The target was antibiotic biosynthesis monooxygenase from the PVC group.

Target sequence: MICMNIILTVQEDHKIEVVRDLLCEAMRKSRNEPGCERFDVYQSQSNPNEFTMIEHWSSQEALDAHRQAEAYTTIYKPQVIPLVERVGHPVMLLD

Starting nanobody, numbered sequentially along the chain: EVQLVESGGGLVQAGGSLRLSCVASGITGGLKSVAWYRQPPGNERDWVATILKRYILYADSVKGRFTVSRDNAKNTLYLQMNSLEPEDTATYYCWDMQRGIWGQGTLVTVSS

The predicted pose of the binder on its target:
């Protein structure tokens, strides 16, 4: 299982709402992709311009396919990425 | 069944203008999250503009030249393209983001 924690910080406050709505659409579509085991997006209540994406993929092949899928190529990369600063962390789920 | 149909494409000289339309049928609840994309010949599909509720976003390459608008009474999305350049030559598609449905496209050719 491949786990990714991604932090997005919206650069301009007037863009927070549109980024939130774009991320909701991308999340909903990504959950239907083969090998997606978890895809959740959280907005920080203490810092509303900050979003966290929690992603679980069954394999590296599933994650690679996600980066070629419609949610990534039509929404996330062209519309969200230019509006945010992004920090991505490959992580290990602790039990 | 939801369908999107683009129209208004054609041949235009550089510096000219065109207005594209995308008419939706079979929808309920209106066109809330809709976008224009374009696919230049032999290239990948590129994002052009989005209407998301009350927000409008443009790709940097078209800002100031293209204007997107929506008429909810007619279930129609528009793209006004001004100051057209040969690099704007592409098949233009509308996309309903929520429903994941693409139109069939309309070809715009900009000659020098």

All structures and binding effects described here were computed by a predictive model, and none was measured in a laboratory.

The first design put lysine in place of the binder's Gly100 and was predicted to bind far worse than the starting nanobody, which served as the reference. This CDR3 glycine had only grazed the target's Lys29, and the variant could not be placed reliably on the target. A long, positive side chain may have been hard to fit beside another lysine.

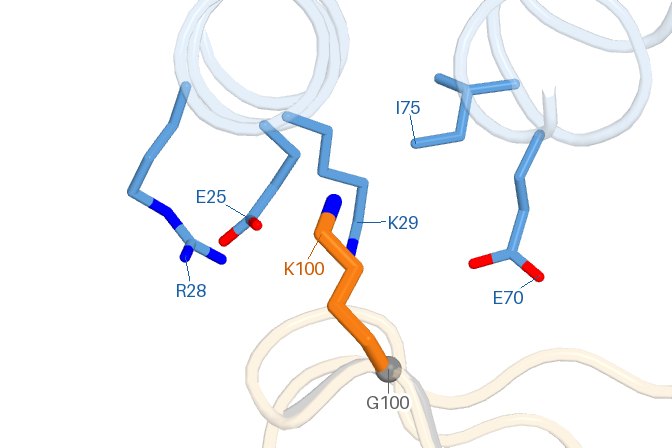
Lysine (orange) in place of Gly100 (gray), laid onto the reference pose near target residues Lys29 and Glu70 (blue). Dashes in these pictures mark polar contacts in a single prediction; only those that persist from model to model count as bonds in the text.

Asparagine in place of Gly100 also underperformed the reference by a wide margin in silico. The glancing contact with the target's Lys29 gave way to an uncertain binding arrangement. Because asparagine is neutral, charge alone could not explain both results, and limited room seemed a plausible shared cause.

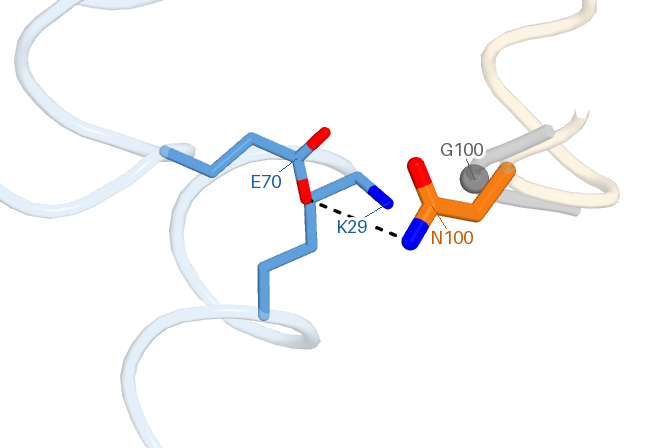
Asparagine in place of Gly100, with the target's Lys29 and Glu70.

With tryptophan in place of Met97 in CDR3, the modelled interaction became much weaker. Methionine had rested against the target's Leu22, Glu25 and Ile75, while its backbone hydrogen-bonded to Lys29. No dependable complex emerged for the variant, perhaps because a rigid double ring could not follow a surface that suited a slender, flexible chain.

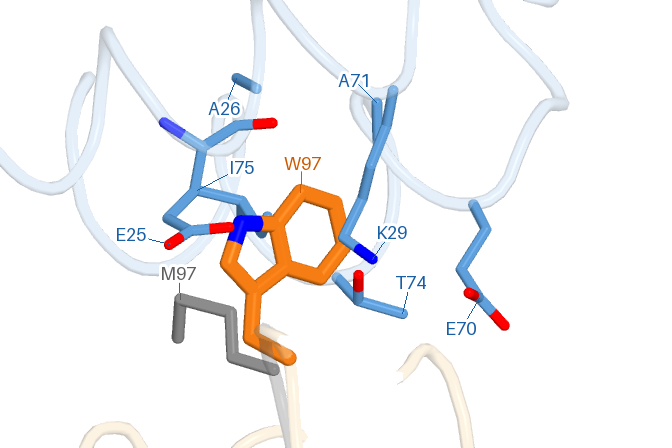
Tryptophan in place of Met97, laid onto the reference pose near the target's Glu25, Lys29 and Ile75.

Serine in place of Thr50 in CDR2 left predicted binding about the same, and the reference kept its threonine. Both residues hydrogen-bonded to the target's Gln79. Serine retains threonine's hydroxyl but lacks its methyl group, so the methyl appeared to contribute little.

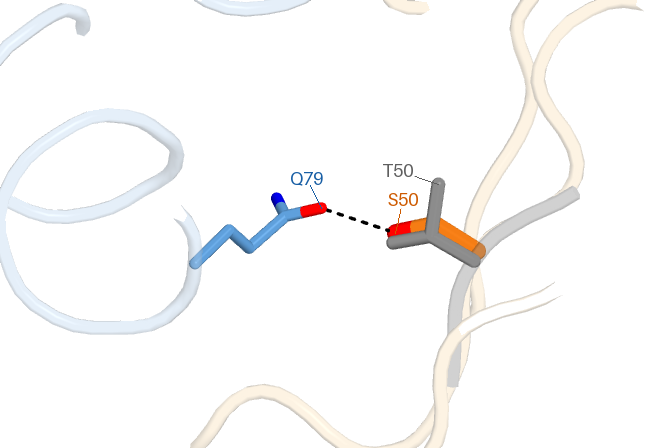
Serine in place of Thr50, with the target's Gln79.

A design combining tyrosine in place of Leu57 with glutamate in place of Gln98 gave a large predicted loss. In CDR2, Leu57 had leaned on the target's Val18, and in CDR3 the backbone of Gln98 had hydrogen-bonded to the target's Arg28. The variant's position on the target was unresolved. Added bulk, added negative charge or both could have been responsible.

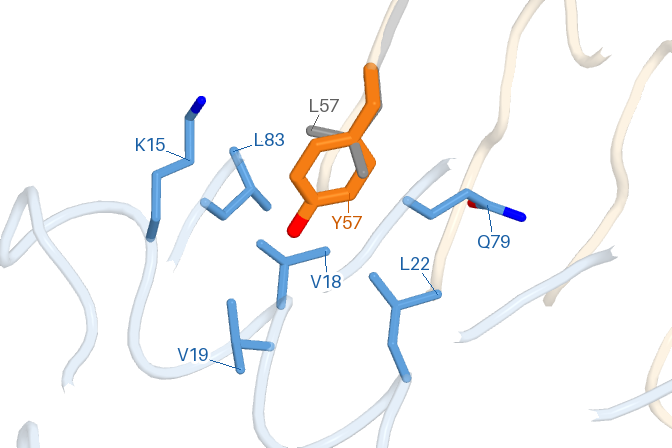
Tyrosine in place of Leu57, laid onto the reference pose near the target's Val18, Gln79 and Leu83.

Serine in place of Leu52 was predicted to bind far more weakly than the reference. This CDR2 leucine had lain against Asp21 and Leu22 on a target helix, and without it the model found no convincing arrangement. A small polar side chain probably could not replace that nonpolar contact.

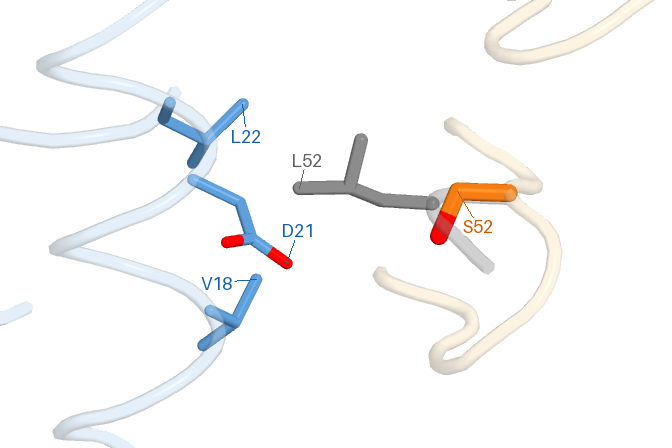
Serine in place of Leu52, with the target's Val18, Asp21 and Leu22.

Histidine in place of Tyr55, together with histidine in place of Gln98, outperformed the reference in silico. In CDR2, His55 stayed against the target's Glu17 and Val18 but lacked tyrosine's hydrogen bond to Glu17. Where Gln98 had offered a backbone bond to the target's Arg28, His98 lay against both Glu25 and Arg28 and hydrogen-bonded to them. Histidine can donate and accept hydrogen bonds, which may suit such oppositely charged neighbours.

Elsewhere, the binder's Leu52 lost its contact with the target's Asp21. The binder's Lys53 lost its salt bridge to that aspartate, but also its close approach to the target's like-charged Arg20. Neither substitution could be credited separately, and both were carried forward in the new reference.

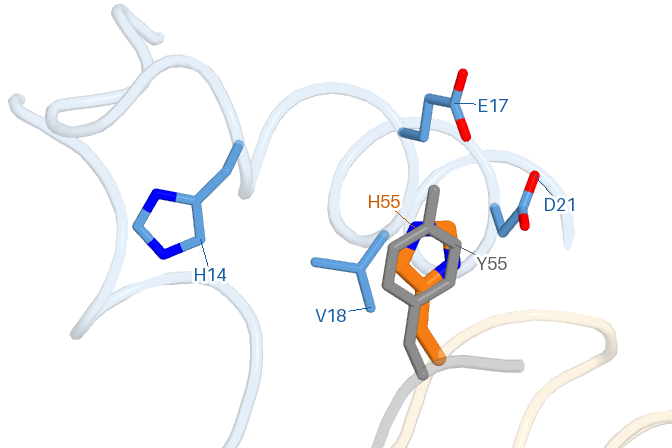
Histidine in place of Tyr55, with the target's His14, Glu17, Val18 and Asp21.

Arginine in place of Leu52 produced a large predicted loss against this new reference. Leucine now sat against the target's Val18 and Leu22, whereas the arginine design had no well-defined placement. Those hydrophobic residues would offer little compensation for stripping water from a charged group.

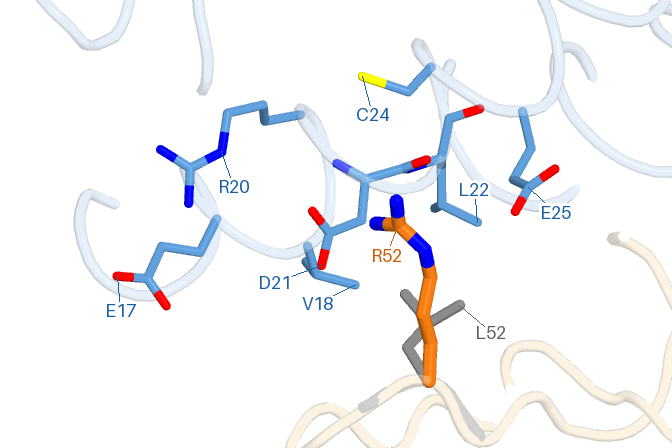
Arginine in place of Leu52, laid onto the reference pose near the target's Val18, Asp21 and Leu22.

Glycine in place of Leu52 made the modelled interaction much weaker. No side chain remained to meet the target's Val18 and Leu22, and the binding geometry became uncertain. Lost packing was a likely cause, possibly compounded by a more flexible backbone.

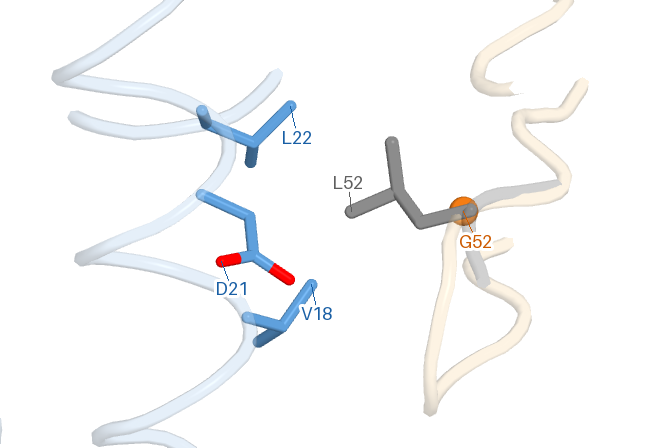
Glycine in place of Leu52, laid onto the reference pose beside the target's Val18, Asp21 and Leu22.

The design with histidine in place of Leu57 was predicted to bind far worse. Histidine kept leucine's contact with the target's Val18, reached Leu83 and hydrogen-bonded to the backbone of Gln79. The binder also gained a hydrogen bond from Trp47 to the target's Gln79 and packing from Leu52 onto the target's Asp21. However, its His55 and Met97 no longer pressed against the target's Glu17 and Leu22, respectively. These mixed changes did not readily explain so large a loss.

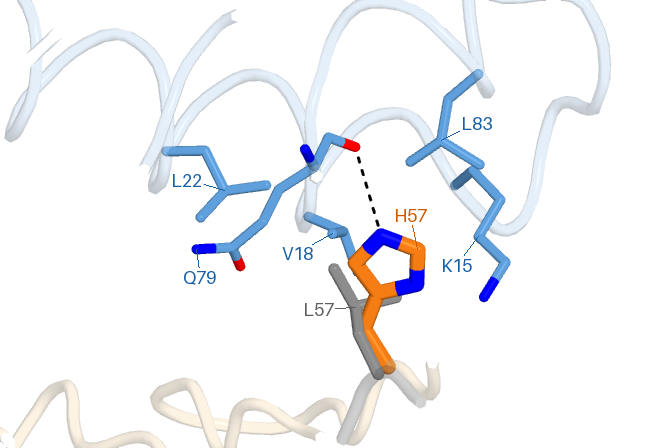
Histidine in place of Leu57, with the target's Val18, Gln79 and Leu83.

Aspartate in place of Leu52 underperformed heavily in silico. Leucine's packing against the target's Val18 and Leu22 was not succeeded by any trustworthy arrangement. A short, charged side chain was presumably a poor match for that nonpolar patch, especially with the target's Asp21 nearby.

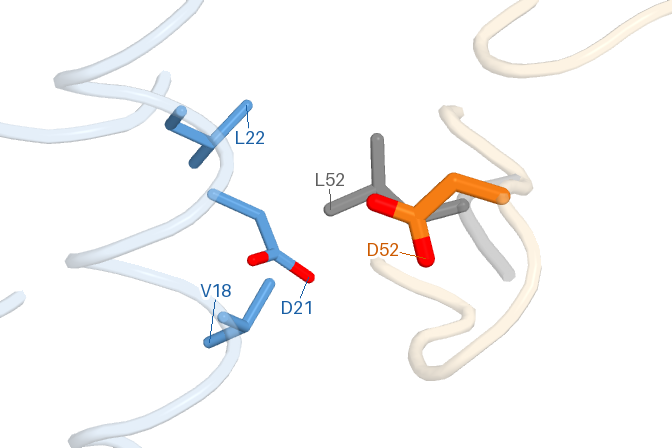
Aspartate in place of Leu52, laid onto the reference pose by the target's Val18, Asp21 and Leu22.

Pairing tyrosine in place of Ser33 with phenylalanine in place of Leu52 led to much weaker predicted binding. In CDR1, Ser33 had hydrogen-bonded to the target's Glu25, which tyrosine only brushed. Phenylalanine kept the contacts with the target's Val18 and Leu22 and added Asp21. The binder's Lys53 regained its salt bridge to that aspartate, along with its proximity to the target's Arg20. The lost hydrogen bond or the bulkier rings may have mattered, but the two substitutions were not tested apart.

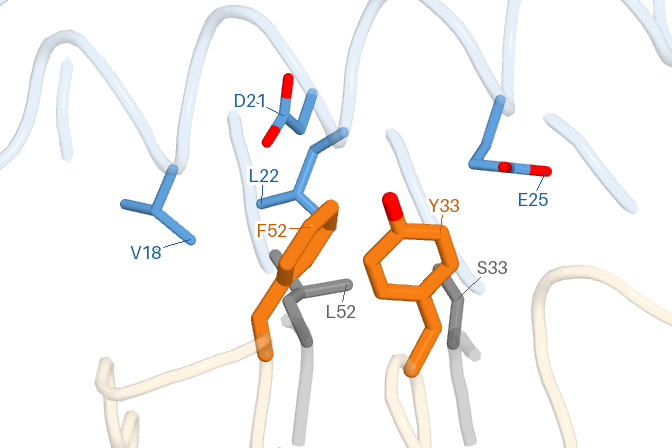
Phenylalanine in place of Leu52 and tyrosine in place of Ser33, with the target's Val18, Asp21, Leu22 and Glu25.

Tyrosine in place of Leu52, as a single substitution, was predicted to bind far worse than the reference. Leucine had fitted against the target's Val18 and Leu22, but the model could not settle on a complex with tyrosine. This suggested that size and shape mattered here as well as nonpolar surface.

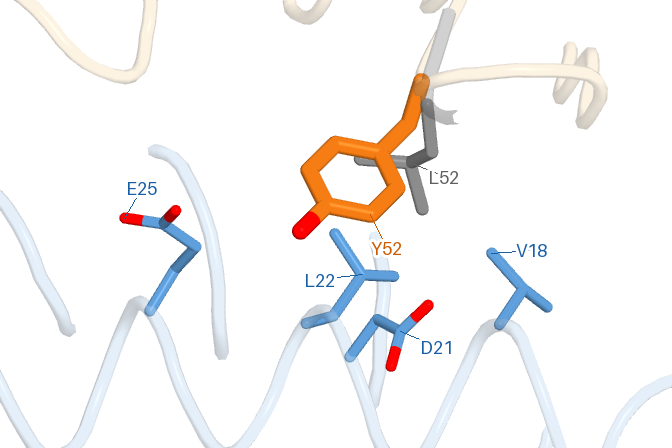
Tyrosine in place of Leu52, with the target's Val18, Asp21, Leu22 and Glu25.

Leucine in place of Gly100 brought a large predicted loss. Glycine had made only marginal contact with the target's Lys29, and the leucine design had no reliable placement. Charged, polar and hydrophobic replacements had now all fared poorly, consistent with a site too tight for side chains of their size.

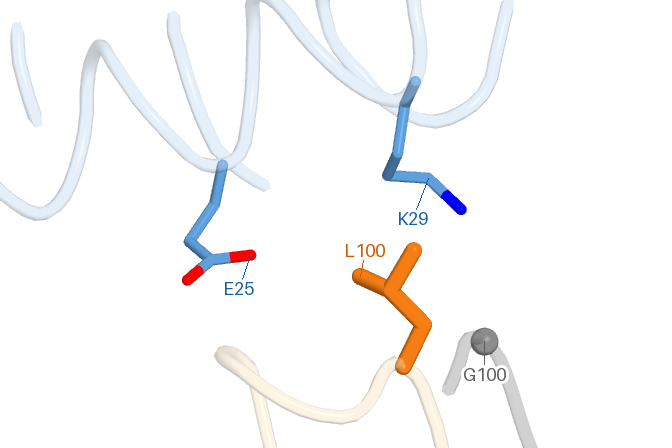
Leucine in place of Gly100, with the target's Glu25 and Lys29.

With valine in place of Thr50, the modelled interaction weakened sharply. Threonine had hydrogen-bonded to the target's Gln79, and the variant yielded no credible complex. Valine has nearly the same shape but no hydroxyl. Since serine had been tolerated, the hydroxyl appeared to be the feature that counted.

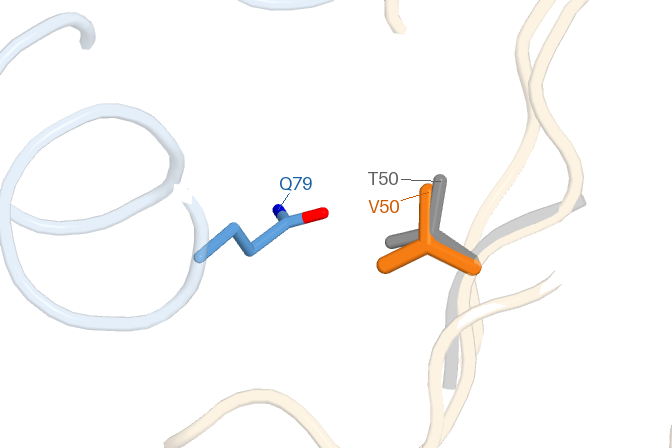
Valine in place of Thr50, laid onto the reference pose beside the target's Gln79.

Serine in place of Gly100 was predicted to bind more tightly and joined the two histidines in the reference. Where glycine had scarcely reached the target's Lys29, serine hydrogen-bonded to both Lys29 and Glu70. A hydroxyl can accept a bond from lysine and donate one to glutamate, and serine was probably small enough to fit where the larger replacements had not.

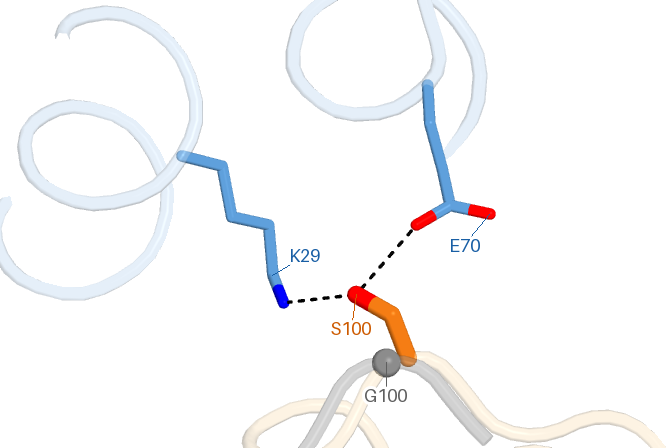
Serine in place of Gly100, with the target's Lys29 and Glu70.

Isoleucine in place of Leu52 gave a predicted gain and was carried forward. In the reference containing Ser100, leucine had rested only on the target's Leu22, whereas isoleucine met both Asp21 and Leu22. The binder's Lys53 and His98 also gained packing against the target's Asp21 and Glu25, respectively. Isoleucine keeps leucine's size and hydrophobicity but branches nearer the backbone, which may have seated it better on the helix.

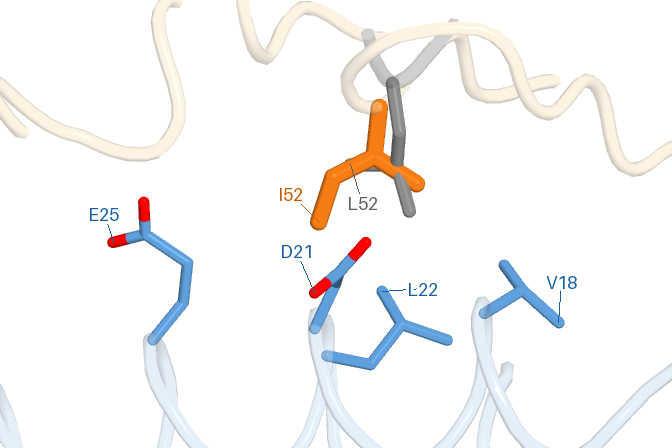
Isoleucine in place of Leu52, with the target's Val18, Asp21, Leu22 and Glu25.

Lysine in place of Arg54 in CDR2 performed about as well as the reference in silico and was not kept. Arginine had no persistent target contact at this stage, while lysine formed a salt bridge to the target's Glu17. The new pairing brought no evident benefit, perhaps because water competes effectively for such charges.

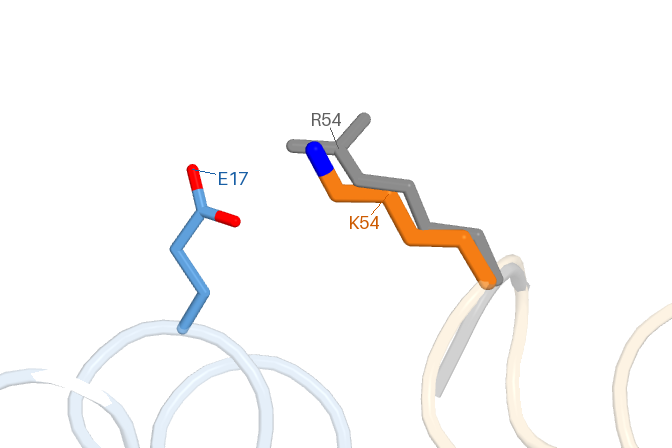
Lysine in place of Arg54, with the target's Glu17.

The best design overall carried Ile52, His55, His98 and Ser100, and was predicted to bind far better than the starting nanobody, with a confidently modelled interface.

Final sequence: EVQLVESGGGLVQAGGSLRLSCVASGITGGLKSVAWYRQPPGNERDWVATIIKRHILYADSVKGRFTVSRDNAKNTLYLQMNSLEPEDTATYYCWDMHRSIWGQGTLVTVSS

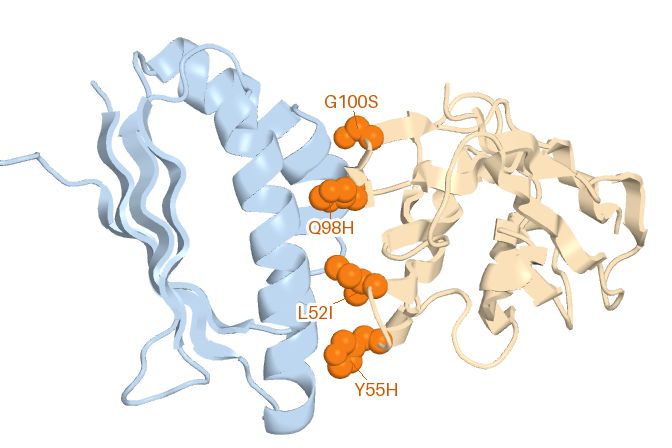
The whole final complex, with the target in pale blue, the binder in pale orange and the side chains that differ from the start as orange spheres.

Taken together, the predictions favored medium-sized nonpolar side chains against this target's helices. The binder's Ile52 covered the target's Asp21 and Leu22, its Leu57 met Val18 and Leu83, and its flexible Met97 lay across Leu22, Glu25 and Ile75. The binder's aromatic Tyr37, Trp47, Trp95 and Trp102 covered the region around the target's Glu70, Thr74, Pro78 and Gln79, although they were never varied.

Around that packing, the predictions favored compact hydrogen-bonding groups: a hydroxyl at binder position 50 for the target's Gln79, and serine at position 100 for the target's Lys29 and Glu70. The histidines were favored as a pair, with His55 hydrogen-bonding to the target's Glu17 in the final model and His98 to the target's Glu25 and Arg28. The predictions argued against tiny, polar, charged or aromatic residues at binder position 52, histidine at 57, tryptophan at 97, removal of the hydroxyl at 50, and the side chains larger than serine that were tried at 100.